# Mutations in a minibinder against a Bacteroidaceae DUF4847 domain-containing protein

The binder covers a surface of the Bacteroidaceae DUF4847 domain-containing protein made up of strands, a helical stretch and loops, where tyrosines and aliphatic side chains lie among charged ones. All structures here are computed, and every statement about binding is inferred from them without measurement.

Target sequence: MKLDIRKYIRCLLFVLPFLLSSCNQEDDINEIFVSGQWQLVNYYTGIDWNNYNANAKPTYTKPEDLKVINAFSIMFNDDGTVQGNIENGTYSGKWQANAKDRSIRITQIECTVSLSGKNKEFIDKLKNVQFYQGDNIMLRLAPNERTTCMQFRH

Starting binder, 94 residues: SQKKLLRTYKKLYKEYEEIQKEFKKIQKEKSIEKTKKLLEKAEDLLDRSKKFLKKAIKEGAIDKILNKTSYLVLKIFDIINRIKIFLAELKEAN

The predicted pose of the binder on its target:
Amino acid sequence: MKLDIRKYIRCLLFVLPFLLSSCNQEDDINEIFVSGQWQLVNYYTGIDWNNYNANAKPTYTKPEDLKVINAFSIMFNDDGTVQGNIENGTYSGKWQANAKDRSIRITQIECTVSLSGKNKEFIDKLKNVQFYQGDNIMLRLAPNERTTCMQFRH
Amino acid sequence: SQKKLLRTYKKLYKEYEEIQKEFKKIQKEKSIEKTKKLLEKAEDLLDRSKKFLKKAIKEGAIDKILNKTSYLVLKIFDIINRIKIFLAELKEAN
């Protein structure tokens, strides 16, 4: 009995792209983070990161507060540096993320101004982020407890 | 059914997209009245979307639908805040 080797080669070619596609279940870190400037939308409380955040509540609701925090920004660079705007100043640091566990760390943060008020709140929360959710349109960063988050948009 | 739940999500998302389009138009027109009405529409959509998310969780919707709906709720929070800021700026300019 002779098997037609060409038939098996065609089957392999159709299967190979499918297998390669199934290996791409992890996030593309650069596509998510190195996608332009991120603006802080708000902080949210009452979230359950693994239960769809159904009860999330925004921390700030007054226009005067929102105007301040919506000017805070993050730019992630593909060289592992990060920088952004805060009220009357800027900050810089280092970042590293891992798609396998959706972890992120922001370290070595240096600011051009003394920190108080909403600036201190923002920088302290950045120092404590450990996990991310989102895509290249909307990004959430959370501490280990994942009962609160910072949400960003472009 | 999962099909019905997905159709409800898509309807809510389409309403969100319509609010985005209207907001862009209103930013050029600078109408206080239209901005207030848009804010009411957005707050109503938020309430309905949060209720749908809770209902979908109870009915055992698949993760795809629940994740999409969760993101939609957060997007609606964002556009409500942007409309509030714009409305405050319009009132201050008058």

The binder's third helix supplies most of the interface, running from target loop residue Tyr52 across the strands to the helical Pro63, Leu66 and Lys67. Its second helix also meets the Tyr52 loop. Each candidate is made from and compared with the parent, the best design so far.

(1) With binder glutamate 17 mutated to lysine, predicted affinity increases. Neither side chain at this first-helix position touches the target steadily, so contacts do not explain the gain. The mutation is carried forward.

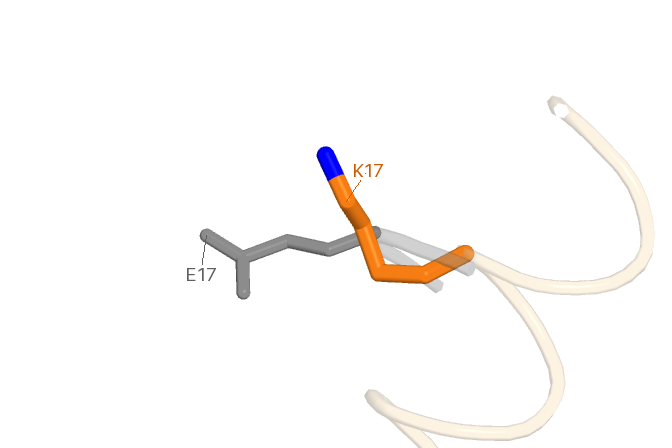
Glutamate 17 to lysine, old side chain gray and new orange, with no target residue (blue in close-ups) near enough to draw. These views use one predicted model apiece and draw its polar contacts as dashes; the text counts only contacts that most of the models share.

(2) Asparagine 67 to methionine, phenylalanine 77 to methionine and isoleucine 85 to valine together are predicted to strongly disfavor complex formation. Binder Met67 still rests on target Tyr52, but Met77 keeps target Tyr44 without Pro58, and Val85 keeps target Leu66 without Lys67. Binder Lys84 also loses its hydrogen bond to the target Thr61 backbone. Thinner packing is a plausible cause, though no mutation is isolated. The parent stays.

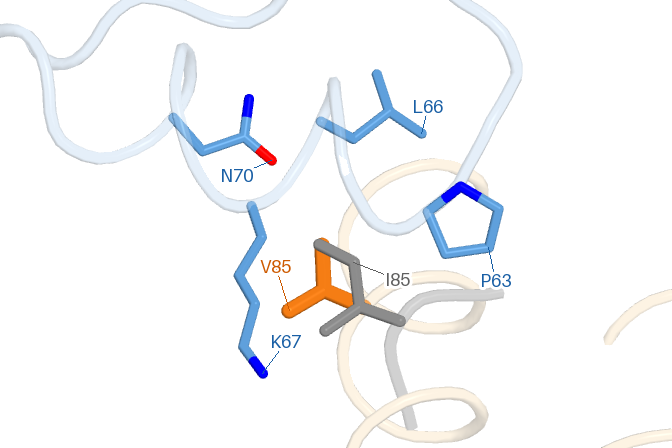
Isoleucine 85 to valine, with target Pro63, Leu66, Lys67 and Asn70.

(3) The candidate combining leucine 53 to phenylalanine, arginine 82 to leucine and isoleucine 85 to tyrosine is modelled as a much weaker binder. In the parent, Leu53 touches target Ala54, Arg82 lies near target Arg153, and Ile85 covers target Leu66 and Lys67. The candidate cannot be placed reliably, so crowding by the new rings is only conjecture. It is dropped.

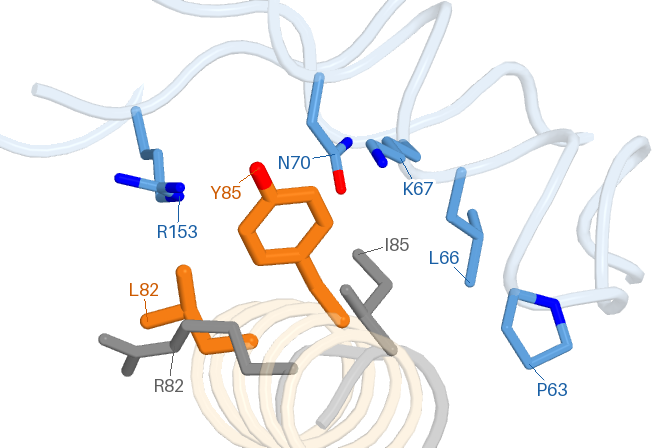
Isoleucine 85 to tyrosine and arginine 82 to leucine, with target Leu66, Lys67 and Arg153.

(4) Within the binder, alanine 88 to leucine increases predicted affinity. Late in the third helix, alanine reaches only target Pro63, whereas leucine also meets Glu64. Elsewhere, binder Tyr71 gains contact with target Asp135. The longer nonpolar side chain probably covers more of the target helix. This candidate becomes the parent.

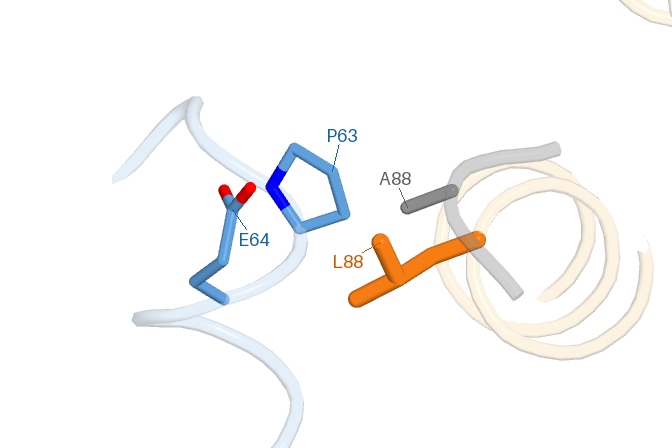
Alanine 88 to leucine, with target Pro63 and Glu64.

(5) With asparagine 81 mutated to isoleucine, predicted affinity falls sharply. Isoleucine keeps the contact with target Leu66 and adds Val41, and binder Lys84 gains target Pro63. However, binder Tyr71 and Leu88 lose target Asp135 and Glu64, respectively, and the salt bridge from binder Glu89 to target Lys67 breaks. A bulky, branched side chain here may disturb the seating of the third helix. The parent is retained.

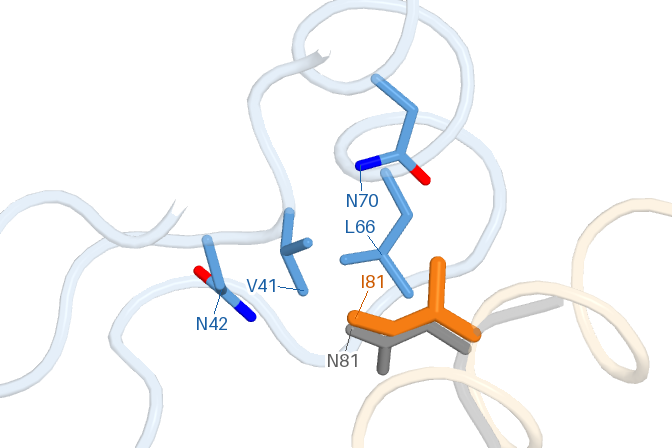
Asparagine 81 to isoleucine, with target Val41, Asn42, Leu66 and Asn70.

(6) Relative to the parent, serine 70 to valine, asparagine 81 to valine and arginine 82 to glutamate are together expected to strongly disfavor complex formation. No dependable binding arrangement emerges. Valine lacks the hydroxyl with which binder Ser70 can bond to the target Tyr52 backbone, and Val81 again introduces branching where asparagine meets target Leu66. Either might outweigh removing the like charge near target Arg153, but the effects cannot be separated. None is kept.

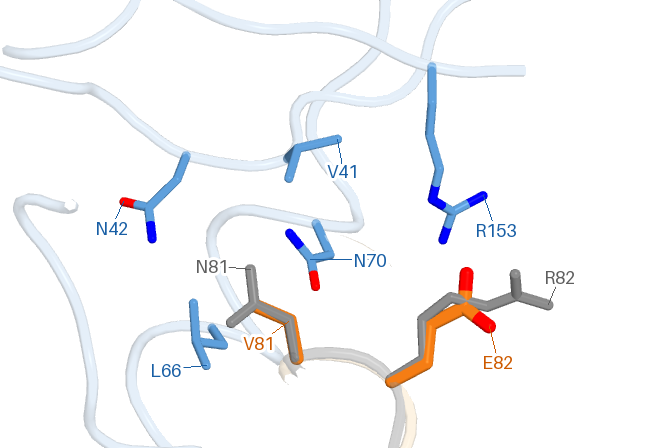
Asparagine 81 to valine and arginine 82 to glutamate, laid onto the parent's pose, with target Val41, Leu66 and Arg153.

(7) The leucine 74 to phenylalanine candidate, modelled with the target, is a much stronger binder. From the middle of the interface, leucine touches target Met138, Arg140 and Gln151. Phenylalanine keeps these and extends to target Tyr44, Asn53 and Ala56, suggesting that its broad ring fills space between strands and loops. Binder Asp63 also settles against target Tyr52, while binder Tyr71 loses its packing against target Asp135. The mutation is adopted.

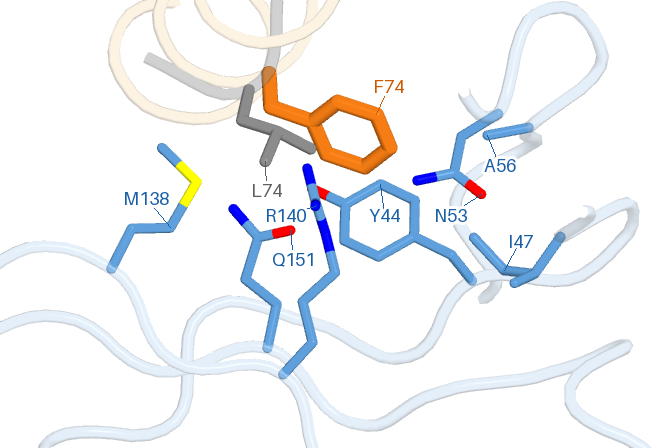
Leucine 74 to phenylalanine, with target Tyr44, Asn53, Ala56, Met138, Arg140 and Gln151.

(8) Changing binder aspartate 63 to serine leaves predicted affinity about the same. Aspartate, early in the third helix, lies against target Tyr52 and hydrogen-bonds to it, whereas serine only grazes it. This bond may be worth little because water can replace it. The parent keeps aspartate.

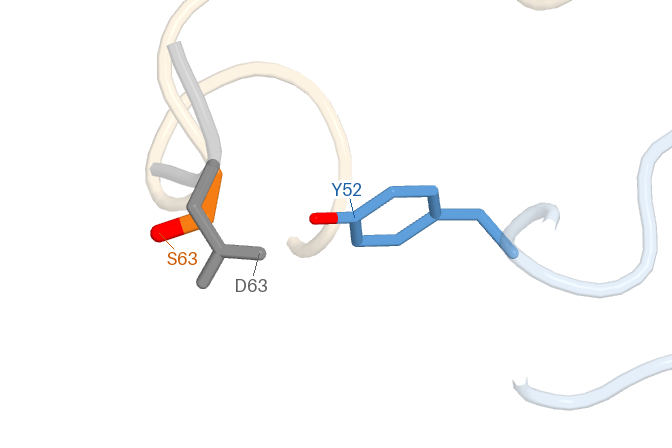
Aspartate 63 to serine, with target Tyr52.

(9) With isoleucine 85 mutated to lysine, predicted affinity decreases. Isoleucine sits against target Leu66 and Lys67, but lysine finds no steady partner. The binder shifts, and its Asp63 and Asp78 lose packing against target Tyr52 and Val41, respectively. A positive charge probably suits neither the nonpolar leucine nor the neighboring lysine on the target. The candidate is set aside.

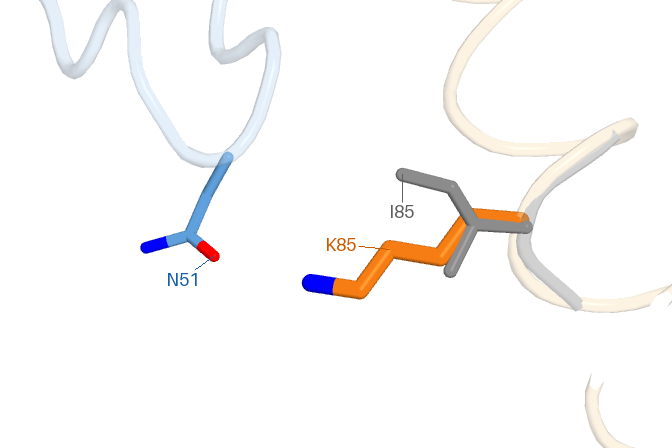
Isoleucine 85 to lysine, with the parent laid onto the new pose and target Asn51 drawn.

(10) Lysine 54 to isoleucine is predicted to leave complex formation essentially unaffected. This second-helix lysine touches target Ala54 and hydrogen-bonds to Asn55, while isoleucine merely brushes both. Those contacts therefore seem to contribute little. The parent is unchanged.

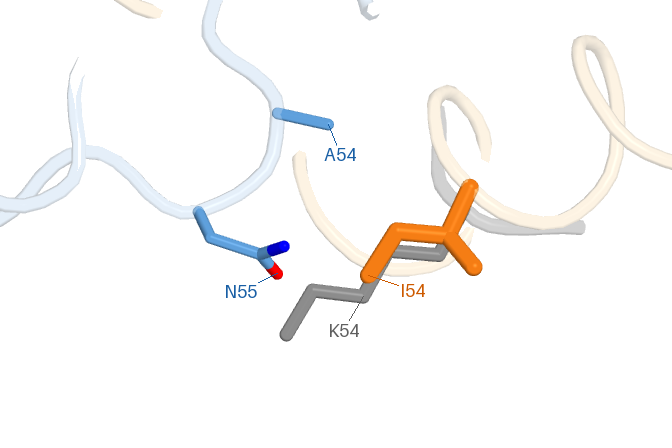
Lysine 54 to isoleucine, with target Ala54 and Asn55.

(11) The candidate carrying only isoleucine 85 to valine is modelled as binding about as well as the parent. Valine retains target Leu66 and Lys67 and adds Pro63, so a smaller aliphatic side chain appears sufficient. This points toward the methionines in candidate 2's loss, although that parent differs. Isoleucine stays.

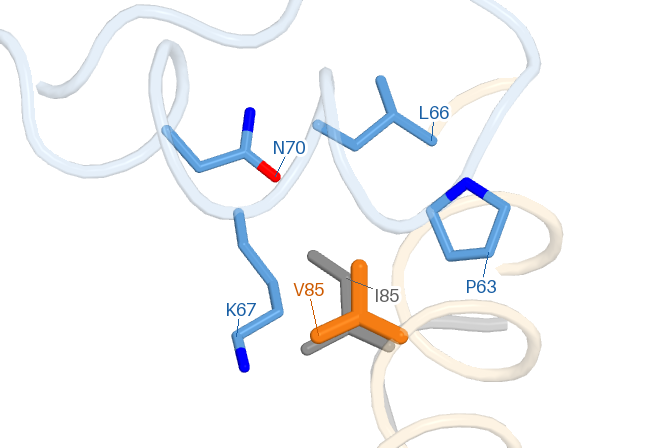
Isoleucine 85 to valine, beside target Pro63, Leu66, Lys67 and Asn70.

(12) Within the binder, phenylalanine 77 to lysine greatly decreases predicted affinity. Ring contacts with target Tyr44 and Pro58 give way to a hydrogen bond to the target Ala56 backbone, and binder Lys84 loses its bond to target Thr61. The new polar contact apparently cannot replace aromatic packing, a reading consistent with Met77 in candidate 2. Phenylalanine is retained.

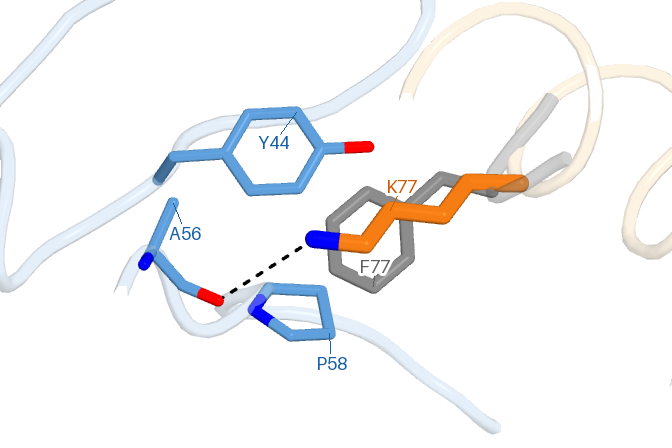
Phenylalanine 77 to lysine, with target Tyr44, Ala56 and Pro58.

(13) With tyrosine 71 mutated to lysine, predicted affinity roughly matches the parent's. Tyrosine only skims target loop residues Gly134, Asp135 and Met138, whereas lysine forms a salt bridge with Asp135. The attraction may just repay the cost of taking both charges partly out of water. The mutation is not carried forward.

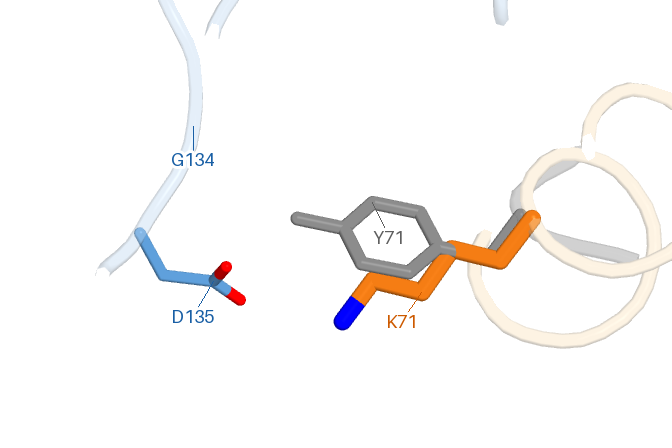
Tyrosine 71 to lysine, with target Gly134 and Asp135.

(14) Aspartate 78 to serine, asparagine 81 to alanine and arginine 82 to glutamine together are predicted to favor complex formation. Binder Ser78 keeps target Val41 but gives up packing and a salt bridge with Arg153. Binder Ala81 still touches target Leu66, and Gln82 rests against target Arg153 without arginine's like charge. Binder Lys50 gains a hydrogen bond to the target Ala56 backbone, and a backbone hydrogen bond links binder Phe74 with target Gln151. Binder Tyr71 regains target Asp135, while Asp63 loses packing against target Tyr52. Smaller side chains and less repulsion may seat the helix better, but credit belongs to the set, which is adopted.

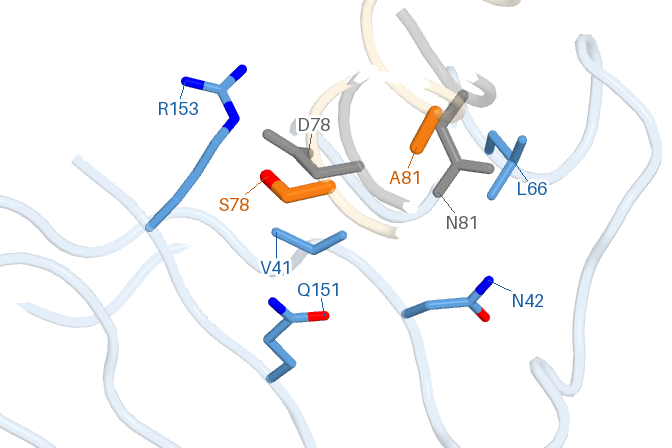
Aspartate 78 to serine and asparagine 81 to alanine, with target Val41, Leu66, Gln151 and Arg153.

(15) The candidate combining leucine 53 to valine, phenylalanine 77 to leucine and isoleucine 85 to tyrosine is modelled as a far weaker binder. In the parent, Leu53 meets target Ala54; Phe77 meets target Tyr44, Ala56 and Pro58; and Ile85 meets target Leu66, Lys67 and Asn70. The candidate's placement is too uncertain to assign contacts. Losing the Phe77 ring may matter, as may Tyr85, shared with candidate 3, but neither is isolated. The parent stands.

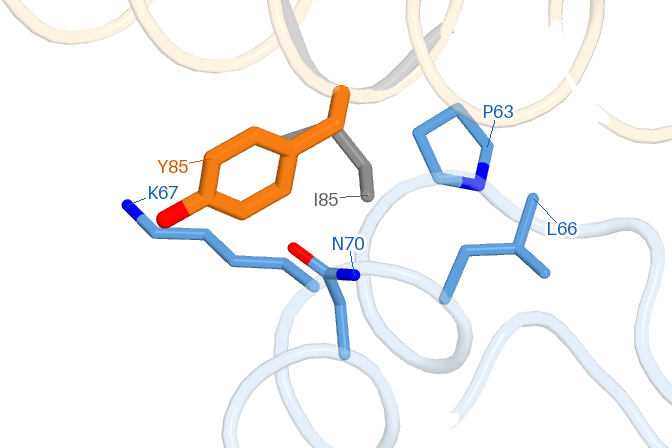
Isoleucine 85 to tyrosine, laid onto the parent's pose, with target Pro63, Leu66, Lys67 and Asn70.

Candidate 14 is the best design overall and is predicted to bind far better than the start. It carries Lys17, Phe74, Ser78, Ala81, Gln82 and Leu88.

Final sequence: SQKKLLRTYKKLYKEYKEIQKEFKKIQKEKSIEKTKKLLEKAEDLLDRSKKFLKKAIKEGAIDKILNKTSYLVFKIFSIIAQIKIFLLELKEAN

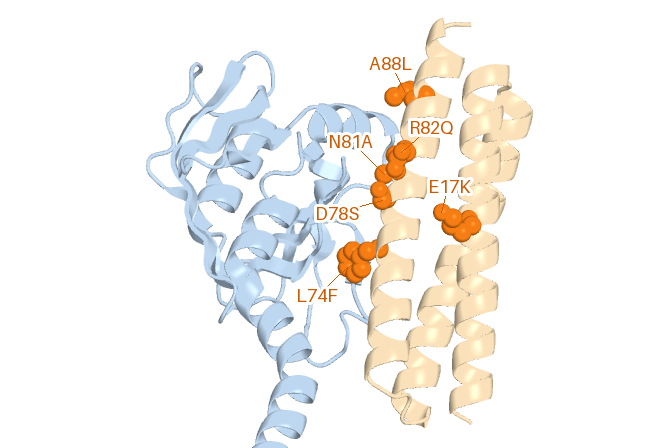
The final complex, target pale blue and binder pale orange, with side chains that differ from the start as orange spheres.

The predictions favor a binder helix with aromatic rings at positions 74 and 77, both against target Tyr44, and aliphatic side chains facing the target helix: isoleucine or valine at 85 and leucine at 88. They also favor, as a combination, small residues at binder positions 78 and 81 with a neutral one at 82 beside target Arg153. Binder Ser70 holds the target Tyr52 loop, although its contribution is not tested alone, while the mutations tried at binder positions 54, 63 and 71 matter little. The predictions argue against lysine at 77 or 85, branched bulk at 81 and, less certainly, tyrosine at 85.